# Shaping a nanobody against an S23 ribosomal protein

The target is a protein from Veillonellaceae annotated as S23 ribosomal protein, or possibly one domain of it. The site is a mostly helical surface that mixes charged and hydrophobic side chains.

Target sequence: MNYRRMIVWQKAMQLIDMTYDVVWRLPSEELYALSSQMRRAVVSIASNIAEGTGRGTDKDLRHFMTIARGSATELETQFLICLRLHYMTAEEIRPCMLLLDEIRRMLTILSIRGKA

Starting binder, a 125-residue nanobody: QVQLQESGGGLVQAGGSLRLSCAASGGTISSYSMGWFRQAPGKEREFVAASSRYTGLGYYADSVRGRFTISRDNAKNTVYLEMNSLKPEDTAVYYCAATTAKSRGLLYPENYLFWGQGTQVTVSS

The predicted pose of the binder on its target:
């Protein structure tokens, strides 16, 4: 099946749009630091979801969903860093954090699916 | 087809405040990033502020940062520009506009699809 019909992938693509908004708000000294890391992490979530649905096995699916979940946890930390450094308020990051939590829960389910 | 109508302009003393409104019809503002631009006599239209459709976060020209706040009310299909600590240099016609552009594309008026008629803001010293 086409990974583009998966809800978790669609939500990961939505999170990309939101994360790039956040990155634009960060100060220019973060361009090659936090900003770069956040872009890489959010792209990795969507990319690994797509990779896991390729022509592999259930084991490959679980493997790449685990990698995507790791990237989701990394991005969560990076949003919390934005809050800690006062780049964003709690209310400003809340929509990103809610979507990220939803994605992470879906990835958790997919990372253990079919395990014997 | 989205139609935009600005209101709230007028004459104000330096240091004063105004709130501009931009009411949309024929479409919903939640489908667009929304921007405010201004044009003073003899100058090109310049970016003032924008609100992302994806996060609702506000972005501001350096000249207005800390003084102006963009916001949106999706229920009223309206975008606002709260302008505080106004200066004579803020005197201009203010335009509301809508775009599907992303990220830094919001800064450029050529990326905006729909425009209001403008509202005059005059700041006297």

Numbering runs sequentially along each chain, without an antibody scheme. All structures and binding effects here are computational predictions, and none is a measurement.

At the start, the binder's CDR2 loop hydrogen-bonds to target Asp21 through Ser52, Thr55 and Tyr59. In CDR3, Lys102 forms a salt bridge with target Asp17, while Arg104, Leu106 and Leu107 lie against target Trp24. Every substitution is in the binder, and each variant is built on, and compared with, the best design so far.

## The Val22 patch and the Trp24 ring

The binder with Leu57Phe is predicted to underperform the starting design. Leu57 nestles among target Asp21, Val22, Arg25, Met88 and Glu92, whereas the variant has no reliable placement. A rigid ring may fit this patch less well, so leucine stays.

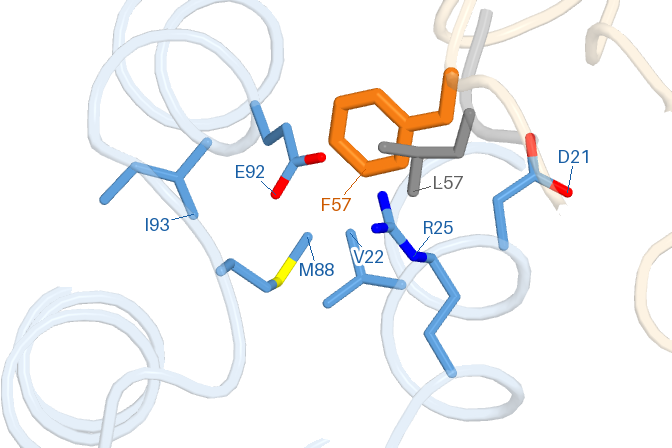
Leu57Phe near target Val22, Arg25, Met88 and Glu92, with the old side chain gray, the new one orange and target residues blue. Throughout, dashed lines are the polar contacts of just the one model drawn; some don't hold up in repeat predictions, and the text doesn't count them.

The computed verdict on Leu106Trp is reduced binding. Leu106 rests on target Trp24, and with tryptophan the complex becomes uncertain, perhaps through crowding. The substitution is dropped.

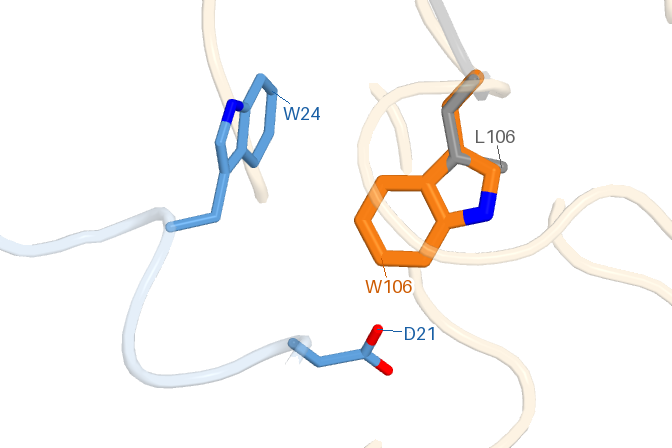
Leu106Trp with target Asp21 and Trp24.

Given Ser103Tyr, the model would expect improved binding. Serine only grazes target Trp24, but tyrosine lies against both Tyr20 and Trp24, probably covering aromatic surface that serine cannot reach. Binder Tyr59 also gains packing against target Asp21. Tyr103 is carried forward.

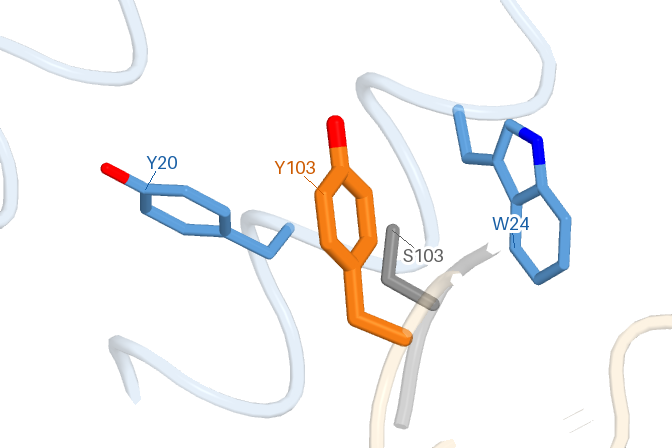
Ser103Tyr with target Tyr20 and Trp24.

## CDR2 along the helix from Asp17 to Arg25

If Tyr54Leu, Gly58Ser and Leu113Ala are made, the binder is predicted to bind better. Leu54 keeps the tyrosine's contact with target Asp17 but loses Met18. Position 58 skims target Arg25 before and after, and position 113 has no lasting target contact. These contacts do not explain the gain, and all three substitutions are kept.

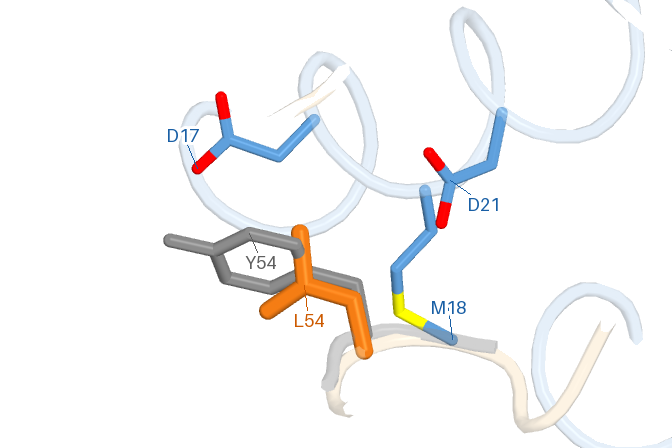
Tyr54Leu with target Asp17, Met18 and Asp21.

The binder with Tyr59Asp is predicted to outbind the best design so far. Aspartate gives up the tyrosine's packing on target Asp21 and its hydrogen bond to that backbone. It still touches Trp24 and Arg25, and adds a salt bridge to Arg25, the likely source of the gain.

Nearby, binder Leu54 and Tyr103 now meet target Asp21 as Leu57 loses it, and Tyr103 hydrogen-bonds to target Asp17. Asp59 is retained.

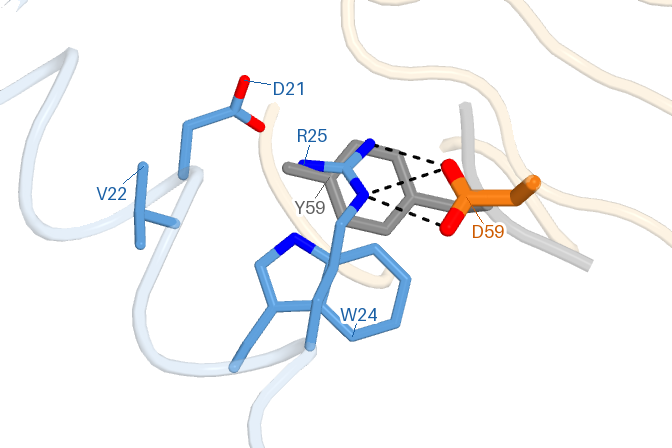
Tyr59Asp with target Asp21, Trp24 and Arg25.

## Around Asp17, Asp21 and Trp24

The computed verdict on Thr55Ile, Lys102Leu and Leu107Pro together is sharply reduced binding, with no dependable pose. Isoleucine lacks the hydroxyl that Thr55 offers target Asp21, leucine cannot replace the salt bridge to target Asp17, and proline constrains the loop where Leu107 meets target Trp24. Any of these could matter, and none is kept.

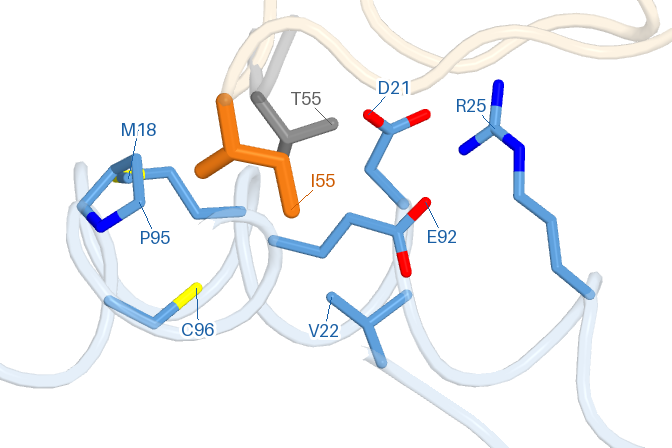
Thr55Ile laid onto the earlier pose, with target Met18, Asp21 and Val22.

Given Ser52Phe and Leu57Arg, the model would expect greatly diminished binding, and it cannot settle on a complex. Phenylalanine cannot supply serine's hydrogen bond to target Asp21. Arginine brings charge to the partly hydrophobic patch that Leu57 covers, possibly repelling target Arg25. Both are discarded.

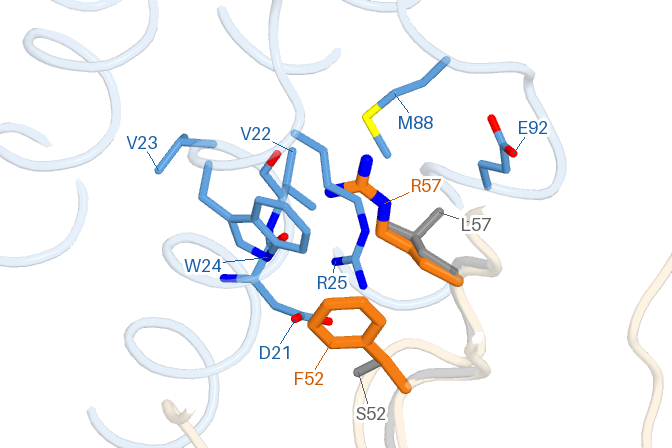
Leu57Arg and Ser52Phe laid onto the earlier pose, with target Asp21, Val22, Arg25 and Glu92.

If Tyr103Trp and Arg104Tyr are made, the binder is predicted to bind far worse. By now Arg104 both touches target Trp24 and hydrogen-bonds to its backbone, while Tyr103 spans target Asp17, Tyr20, Asp21 and Trp24. The variant's position is uncertain, perhaps because the new rings disturb this fit, and it is set aside.

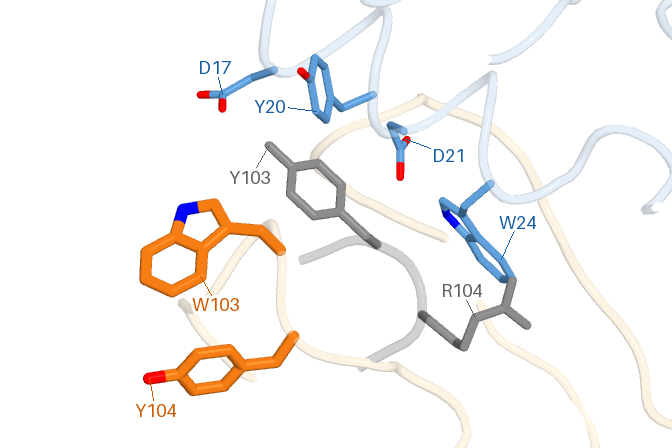
Tyr103Trp and Arg104Tyr laid onto the earlier pose, with target Asp17, Tyr20, Asp21 and Trp24.

## Arg25 and the aromatic face beside it

The binder with Leu57Ile, Ser58Gly and Asp59Tyr is predicted to fall far short of the best design so far. Ile57 keeps target Arg25 and Glu92 but loses Val22 and Met88, while position 58 remains marginal. Tyr59 hydrogen-bonds to target Asp21 but forfeits the Arg25 salt bridge, and binder Arg104 loses its bond to the target backbone. The new hydrogen bonding apparently cannot offset these losses, so nothing is adopted.

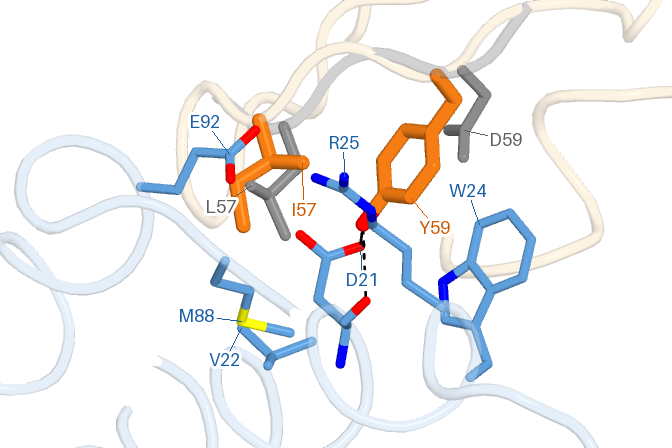
Leu57Ile and Asp59Tyr with target Asp21, Val22, Arg25 and Met88.

The computed verdict on Tyr103Arg, Arg104Val and Leu106Trp is much weaker binding, without a trustworthy placement. The variant removes the ring facing target Tyr20 and Trp24, along with the arginine that reaches the Trp24 backbone. Leu106 now only brushes target Arg25, although tryptophan there was unfavorable alone. The causes cannot be separated, and the set is rejected.

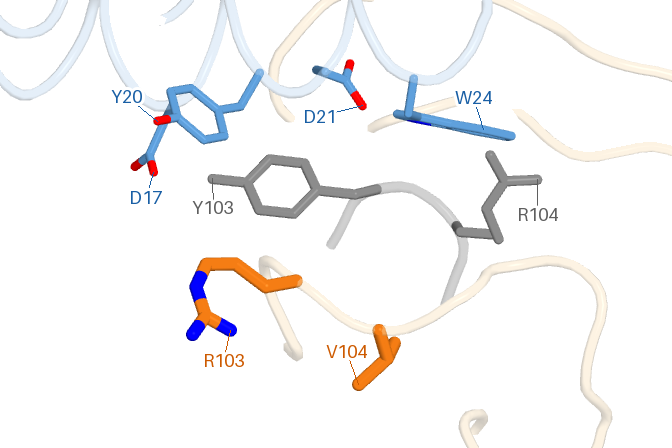
Tyr103Arg and Arg104Val laid onto the earlier pose, with target Asp17, Tyr20 and Trp24.

Given Tyr103Phe and Leu106Ile, the model would expect improved binding. Phe103 trades the hydrogen bond to target Asp17 for packing against it, and keeps Tyr20, Asp21 and Trp24. Ile106, like leucine, hardly reaches target Arg25, and binder Asp59 loses its packing on Arg25 but keeps the salt bridge. The hydroxyl at 103 thus seems dispensable, though neither substitution can be credited alone. Both are carried forward.

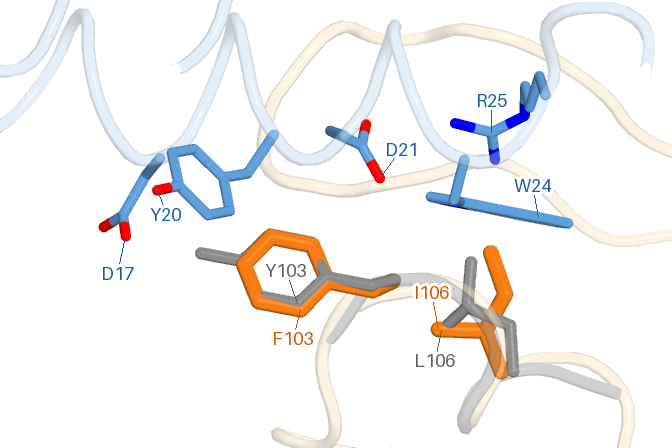
Tyr103Phe and Leu106Ile with target Asp17, Tyr20, Trp24 and Arg25.

## Asp21 and its neighbors

If Thr55Arg is made, the binder is predicted to bind much worse, with no clear pose. Threonine sits against target Met18 and Asp21 and hydrogen-bonds to Asp21. Arginine complements that charge, but is probably too long for this close approach. Thr55 stays.

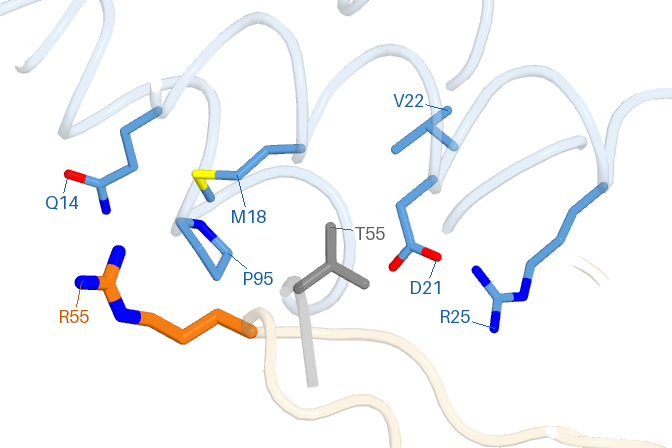
Thr55Arg laid onto the earlier pose, with target Met18, Asp21 and Val22.

The binder with Ser52Asp, Leu54Pro and Ile106Tyr is predicted to underperform badly, and its placement is unresolved. Aspartate puts negative charge where serine bonds to target Asp21. Proline may distort the loop where Leu54 meets target Asp17 and Asp21, and tyrosine adds bulk at the fringe near target Arg25. None is retained.

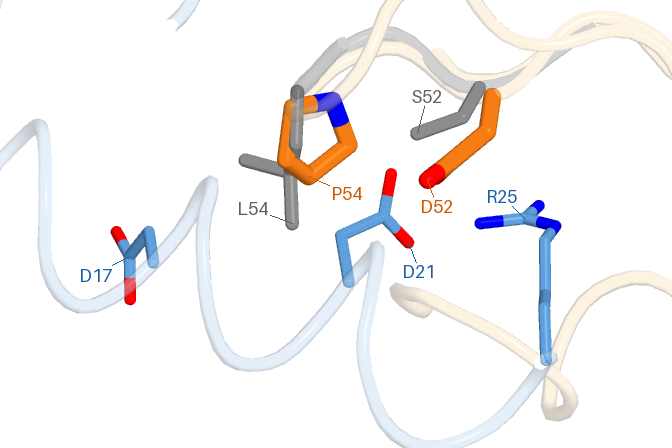
Leu54Pro and Ser52Asp laid onto the earlier pose, with target Asp17, Asp21 and Arg25.

The computed verdict on Ser52Leu and Leu107Val is greatly reduced binding, and no convincing complex emerges. Leucine cannot bond to target Asp21 as serine does, and the shorter valine may fail to reach target Trp24. Both are dropped.

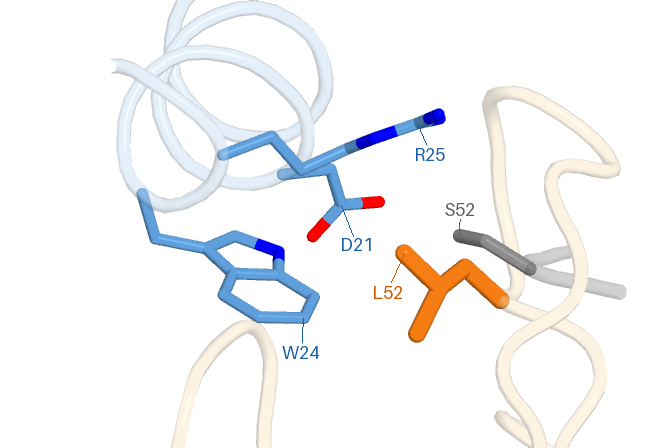
Ser52Leu with target Asp21, Trp24 and Arg25.

Given Leu54Met, Leu57Gln and Ile106Tyr, the model would expect severely diminished binding, again without a firm pose. Glutamine puts a polar amide where Leu57 meets target Val22 and Met88, a plausible cost. The flexible methionine near target Asp17 or the larger ring at 106 could also contribute. The variant is discarded.

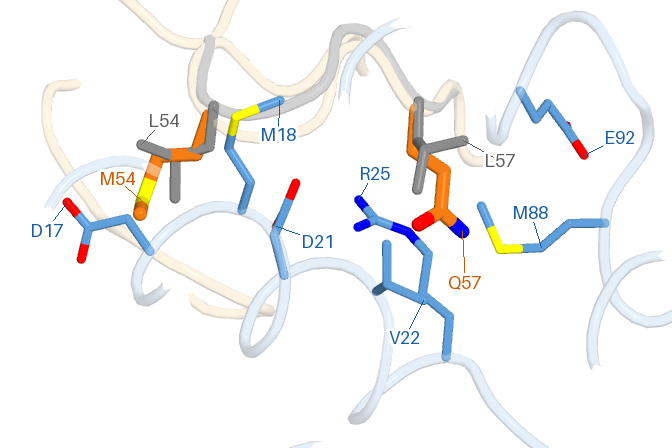
Leu57Gln and Leu54Met laid onto the earlier pose, with target Asp17, Val22, Arg25 and Met88.

## What this surface asks of a binder

The best design overall carries Tyr54Leu, Gly58Ser, Tyr59Asp, Ser103Phe, Leu106Ile and Leu113Ala. It has a confidently modelled interface and is predicted to bind far better than the start.

Final sequence: QVQLQESGGGLVQAGGSLRLSCAASGGTISSYSMGWFRQAPGKEREFVAASSRLTGLSDYADSVRGRFTISRDNAKNTVYLEMNSLKPEDTAVYYCAATTAKFRGILYPENYAFWGQGTQVTVSS

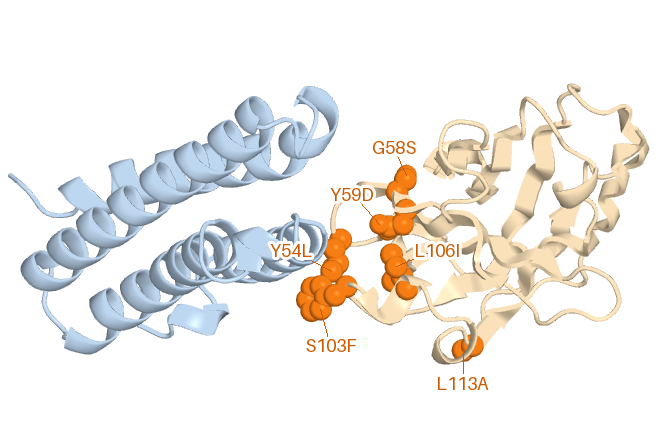
The final complex, with the target pale blue, the binder pale orange and side chains changed from the start as orange spheres.

The predictions favor a phenylalanine or tyrosine ring at binder position 103, against target Tyr20 and Trp24, and aspartate at 59, paired with target Arg25. They also favor keeping leucine at 57 against target Val22 and Met88, and the small hydroxyl side chains of Ser52 and Thr55 at target Asp21.

Binder Leu54 and Lys102 at target Asp17, and Arg104 and Leu107 at target Trp24, complete the interface. These positions, like 52, changed only in combinations, so their individual requirements are less certain.

The predictions argue against phenylalanine at 57, arginine at 55 and tryptophan at 106, each unfavorable alone. More tentatively, they discourage large rings at 106 in general, prolines at 54 and 107, and any replacement that removes the hydroxyls facing target Asp21.